# Design review: a minibinder against a pyridoxamine 5'-phosphate oxidase domain protein

The starting design was an 88-residue helical minibinder that laid its third and fourth helices against a pyridoxamine 5'-phosphate oxidase N-terminal domain-containing protein from an uncultured Thermomicrobiales bacterium. All structures and binding effects here were computed, and none was tested experimentally.

Target: MNEQERDRFLDQPLVGAIATVRADGAPAVVPVWYRWHAGTVLVWSEATFPWVRRLADEPRVALAVFEHTTPLRAVYVRGTATVRTGSLAELWDEIRPIVARYVPAEEVESTMASYDTGDAKAMVTITPTSIRAQANAG

Starting design: MTLKERVMKKVKKQLKKMAGYPKRLRNLILDFTKEVLKKIPDDNDPDLEHQFHMNLLDFAKEKNMTSEEQRQILKVINKVFKEIEEED

The binder's helix 3 and the loop before it covered target V30, P31, W33 and F49. Its helix 4 ran along the target from S110 to D119. Binder D47 and E85 formed salt bridges with target R54 and R53, respectively.

## 1. L57M and R71H

Binder L57, in helix 3, lay against target W33 and T111. R71, in helix 4, touched target S114 and D116 and hydrogen-bonded to the D116 backbone.

Predicted affinity fell sharply from the starting design. No reliable binding arrangement emerged. Histidine may have been too short to reach the backbone as arginine did, though either swap could have been responsible.

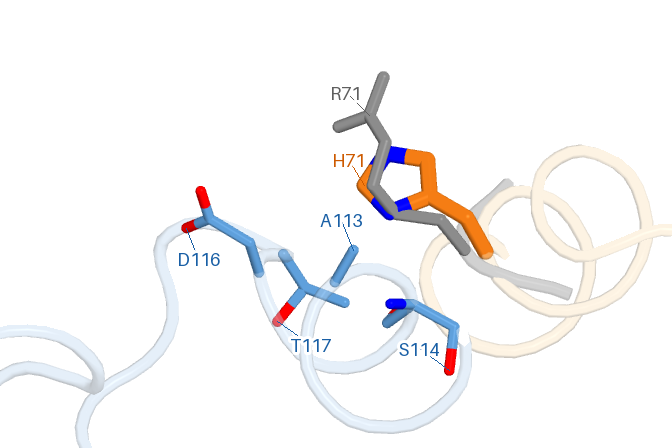
R71H near target S114 and D116, with the old side chain gray, the new one orange and target residues blue. The close-ups each come from a single predicted structure, whose polar contacts are dashed; the discussion ignores those that don't recur across predictions.

## 2. L57P, S67K and L74A

Binder L57 touched target W33 and T111. In helix 4, S67 hydrogen-bonded to the backbone of target S110, and L74 rested on target Y115.

With these swaps, the binder was predicted to hold the target far more loosely, and its position became uncertain. Proline could have disrupted helix 3, lysine could have crowded a close contact, and alanine offered little hydrophobic surface.

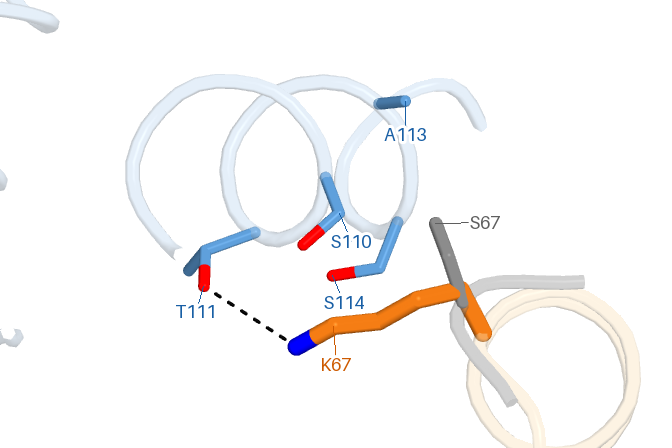
S67K beside target S110, T111, A113 and S114.

## 3. Y21K and N78F

Binder Y21 sat in a loop with no lasting target contact. N78, in helix 4, hydrogen-bonded to target E46, T117 and D119.

The pair was computed to be strongly unfavorable. K21 stayed off the interface, while F78 touched target D119 but could not hydrogen-bond. A nonpolar ring probably suited this acidic patch poorly, although Y21K might also have affected the fold.

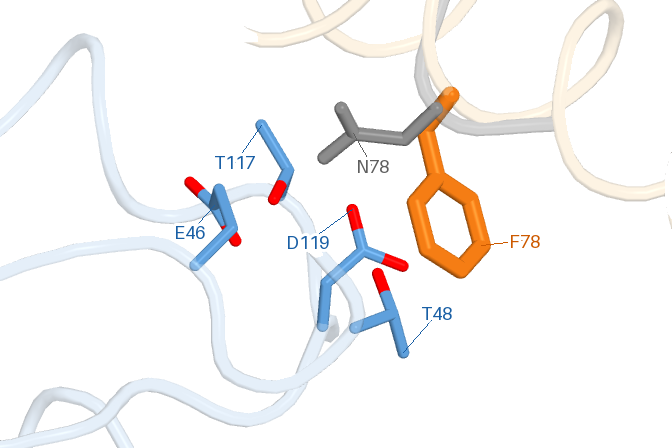
N78F among target E46, T48, T117 and D119.

## 4. P46A and H50D

Binder P46, in a loop, only grazed target R22 and P50. H50, in helix 3, nestled against target V30, P31 and F49, hydrogen-bonding to W51 and the P31 backbone.

Swapping both severely impaired predicted binding and left no dependable pose. The likelier cause was H50D, which replaced a hydrogen-bond-donating ring with a negative charge in largely nonpolar surroundings.

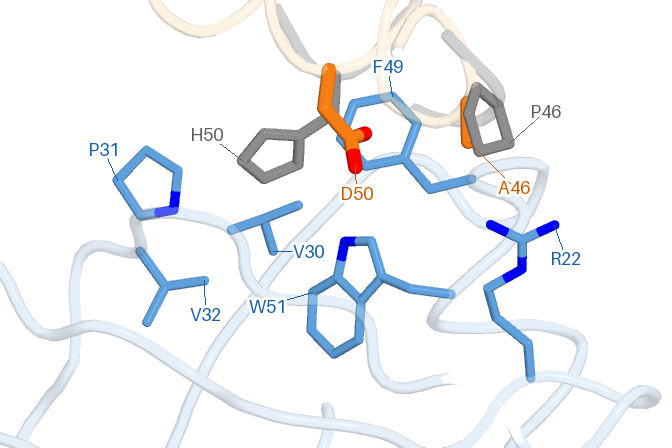
H50D and P46A, overlaid on the earlier design's pose, near target R22, V30, P31, F49 and W51.

## 5. H53I, L57W and L74I

Binder H53, in helix 3, touched target E46 and F49. L57 met target W33 and T111, and L74 met target Y115.

Modeled affinity dropped steeply. I53 kept only target F49, W57 shifted to target V103 and P104, and I74 spread across target S114, Y115 and T117. Binder R71 and N78 lost their hydrogen bonds to target D116 and T117, respectively, suggesting that the new shapes disturbed the seating of helix 4.

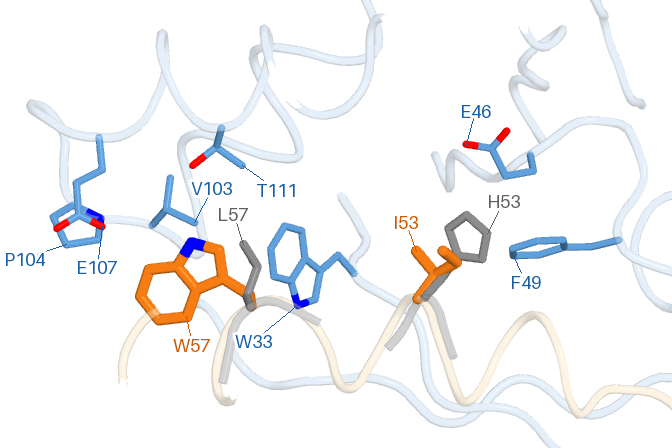
L57W and H53I with target W33, E46, F49, V103, P104 and T111.

## 6. D43P and K61R

Neither binder D43, in a loop, nor K61, in helix 3, had a consistent target contact.

Once both were swapped, the binder was predicted to bind more tightly, and this variant became the best design so far. R61 formed a salt bridge with target E107, and binder S67 gained a hydrogen bond to the backbone of target S114. Arginine's longer reach plausibly helped. P43 made no contact but may have stiffened its loop, so the credit could not be divided.

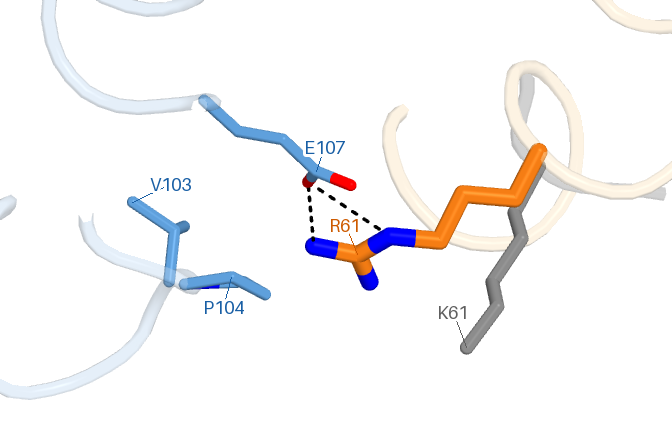
K61R near target V103, P104 and E107.

## 7. D47E, L57E and L74Y

In the best design so far, binder D47 touched target V30, L57 touched target W33, and L74 touched target Y115 and T117.

The combination was unfavorable for predicted binding. E47 reached target W51 and formed a salt bridge with R54, and Y74 lay on target S114 and Y115. E57, however, left target W33 and sat near the like-charged E107. That repulsion may have outweighed the added contacts.

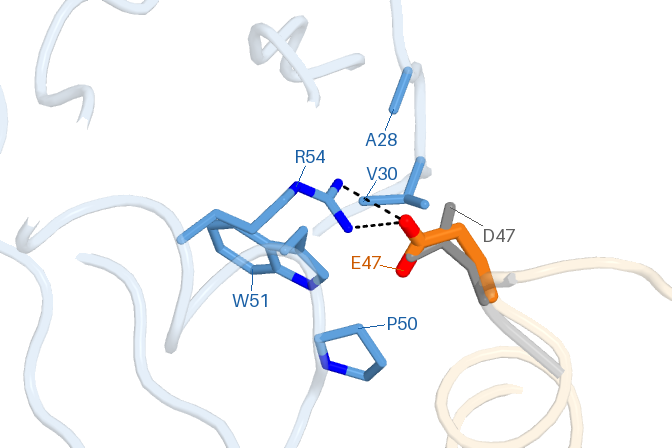
D47E beside target V30, W51 and R54.

## 8. R71M and K82R

Binder R71 held the backbone of target D116, and K82, farther along helix 4, formed a salt bridge with target D119.

Introduced into the best design so far, the swaps greatly weakened predicted binding, and no convincing complex formed. K82R preserved the charge, so suspicion fell mainly on methionine, which could not donate arginine's hydrogen bond.

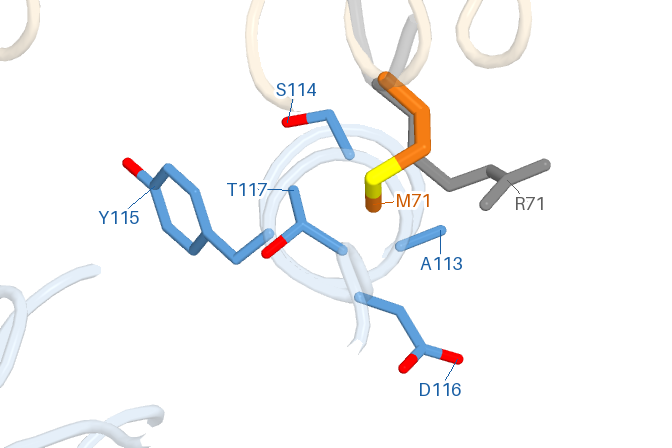
R71M, overlaid on the earlier design's pose, near target S114, Y115 and D116.

## 9. R61Y, R71K and N78Q

Binder R61 paired with target E107, R71 bonded to the backbone of target D116, and N78 bonded to target E46, T117 and D119.

Computed affinity was greatly diminished, with no trustworthy placement of the binder. Tyrosine removed the charge behind a salt bridge, while lysine and glutamine kept similar chemistry but changed its reach. Any of these could have broken the polar contacts.

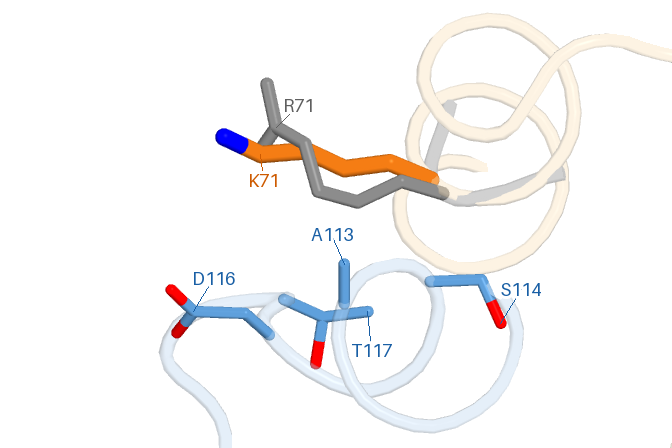
R71K, overlaid on the earlier design's pose, near target S114, D116 and T117.

## 10. Q51F, H53F and N78H

Binder Q51, in helix 3, had no regular target partner. H53 touched target E46 and F49, and N78 bonded to target E46, T117 and D119.

With all three adopted, the binder was expected to bind more tightly, making this the best design so far. F51 covered target V30 and P31, and F53 settled against target W44, F49 and Y115. H78 touched target T48 and, unlike the earlier phenylalanine, kept a hydrogen bond to D119.

Added hydrophobic burial probably offset the lost polar contacts, including binder E49 with target T48 and binder K82 with target D119. No swap was tested alone.

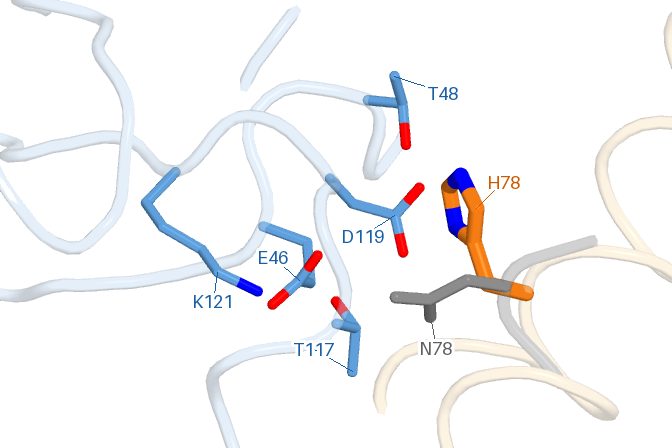
N78H among target E46, T48, T117 and D119.

## 11. D47G and F53L

Binder D47 now touched target V30, bonded to the W51 backbone and paired with R54. F53 lay against target W44, F49 and Y115.

These swaps were modeled as highly unfavorable. G47 lost its hold on the target, and L53 retained only target F49. Losing a polar anchor and shrinking the side chain in the aromatic cluster probably both mattered, despite some new packing elsewhere.

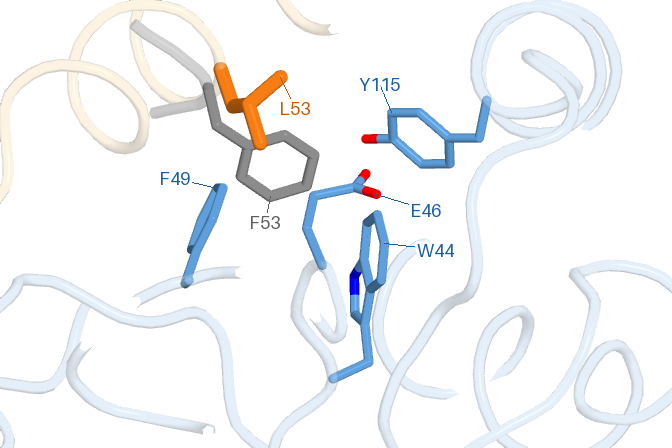
F53L with target W44, E46, F49 and Y115.

## 12. F32L and I40V

Binder F32, in helix 2, and I40, in a loop, made no sustained contact with the target.

The swaps left predicted binding about the same and were not carried forward. Both new residues stayed off the interface, though binder L57 picked up target V103. These modest hydrophobic trims appeared to be tolerated.

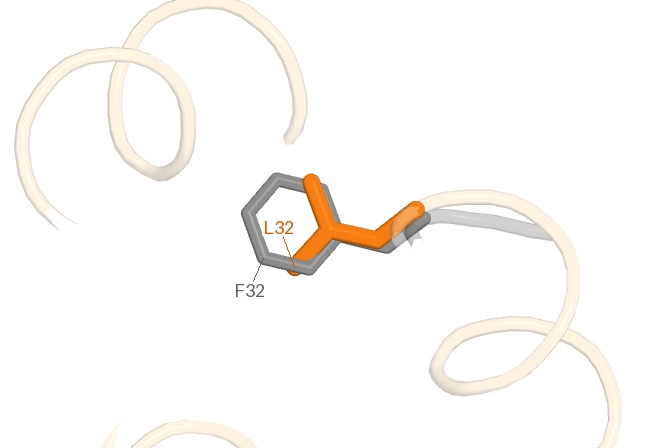
F32L, with no target residue close enough to be drawn.

## 13. D47W and Q70R

Binder D47 engaged target V30, W51 and R54, while Q70, in helix 4, touched target S114.

Predicted affinity fell far below that of the best design so far. R70 still touched target S114. W47 lay on target A28, V30 and W51 without aspartate's polar bonds. Binder H50 lost target W51 and binder F51 lost target P31, suggesting that the bulky ring displaced its neighbors.

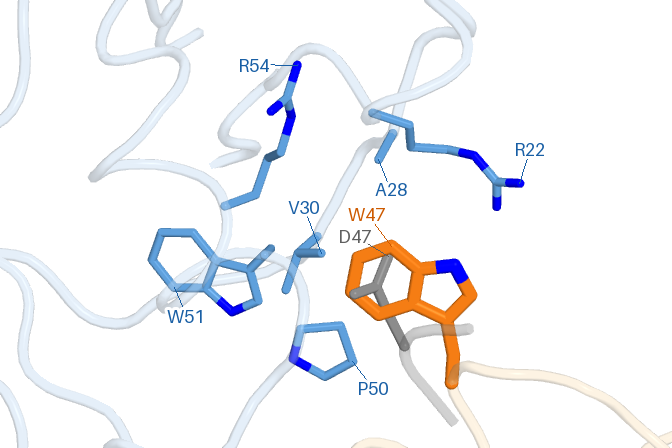
D47W among target A28, V30, W51 and R54.

## 14. F51R, F53L and L74V

Binder F51 covered target V30 and P31, F53 met target W44, F49 and Y115, and L74 also rested on Y115.

This variant was predicted to bind more loosely. R51 traded its packing for a hydrogen bond to the backbone of target V29. L53 kept only target F49, and V74 touched target T117 instead of Y115. The new bond apparently could not repay the lost hydrophobic contact.

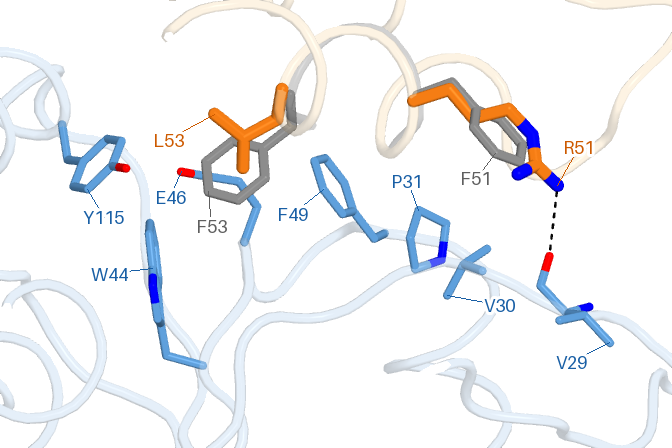
F53L and F51R near target V29, V30, P31, W44, F49 and Y115.

## 15. P46M, F51S and K75Q

Binder P46 brushed target R22 and P50, F51 covered target V30 and P31, and K75, in helix 4, touched target T117.

The computed effect was unfavorable. Neither M46 nor S51 kept a stable contact. Q75 gained a hydrogen bond to the backbone of target T117, but binder R71 lost its bond to target D116. Uncovering target V30 and P31 was a likely cost.

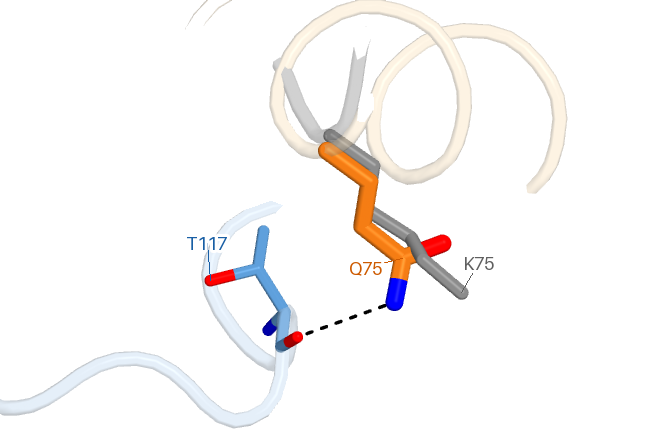
K75Q beside target T117.

## 16. K75H and E85R

Binder K75 touched target T117, and E85, at the end of helix 4, paired with target R53.

Together the swaps impaired predicted binding. H75 scarcely reached target T117, and binder R71 again lost its backbone bond. R85 touched target T48 but placed a positive charge near R53, probably turning attraction into repulsion.

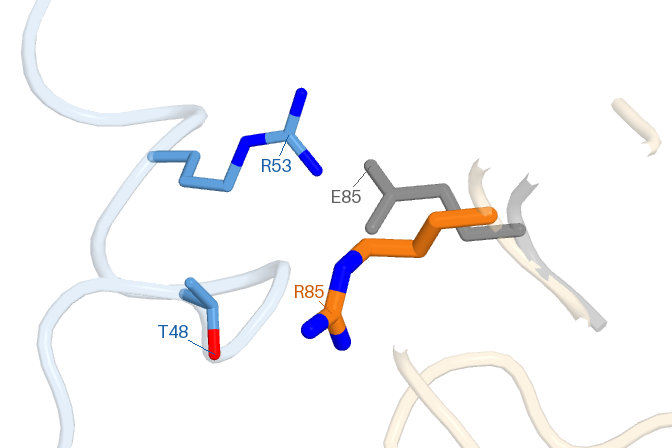
E85R near target T48 and R53.

## The best design and what the target favors

The best design overall was variant 10, carrying D43P, K61R, Q51F, H53F and N78H. It was predicted to bind better than the start, with a confidently modeled interface.

Final design: MTLKERVMKKVKKQLKKMAGYPKRLRNLILDFTKEVLKKIPDPNDPDLEHFFFMNLLDFAREKNMTSEEQRQILKVIHKVFKEIEEED

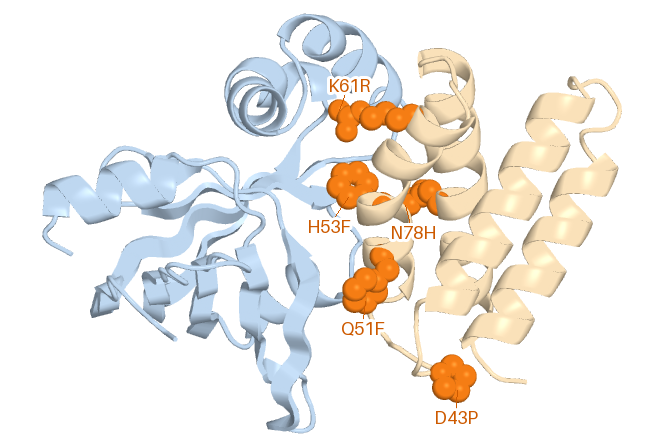
The final complex, with the target pale blue, the binder pale orange and side chains that differ from the start as orange spheres.

Because every variant combined swaps, preferences at single positions remain inferences. The predictions favored a largely hydrophobic helix 3, with binder F51 over target V30 and P31, F53 against target W44, F49 and Y115, and L57 on target W33. Binder H50 supplied both packing and hydrogen bonds, while L74 covered target Y115 from helix 4.

Around that center, they favored matched polar partners: binder D47 with target R54, R61 with target E107, E85 with target R53, and a hydrogen-bond donor such as H78 facing target D119. Binder R71, bonded to the backbone of target D116, looked especially worth keeping, since every variant that replaced it lost a reliable pose.

The predictions disfavored variants with aliphatic residues at binder position 53, polar ones at 51, glycine or a bulky ring at 47, or a nonpolar ring at 78. They also weighed against an acid at binder position 50 or 57 and a positive charge at 85.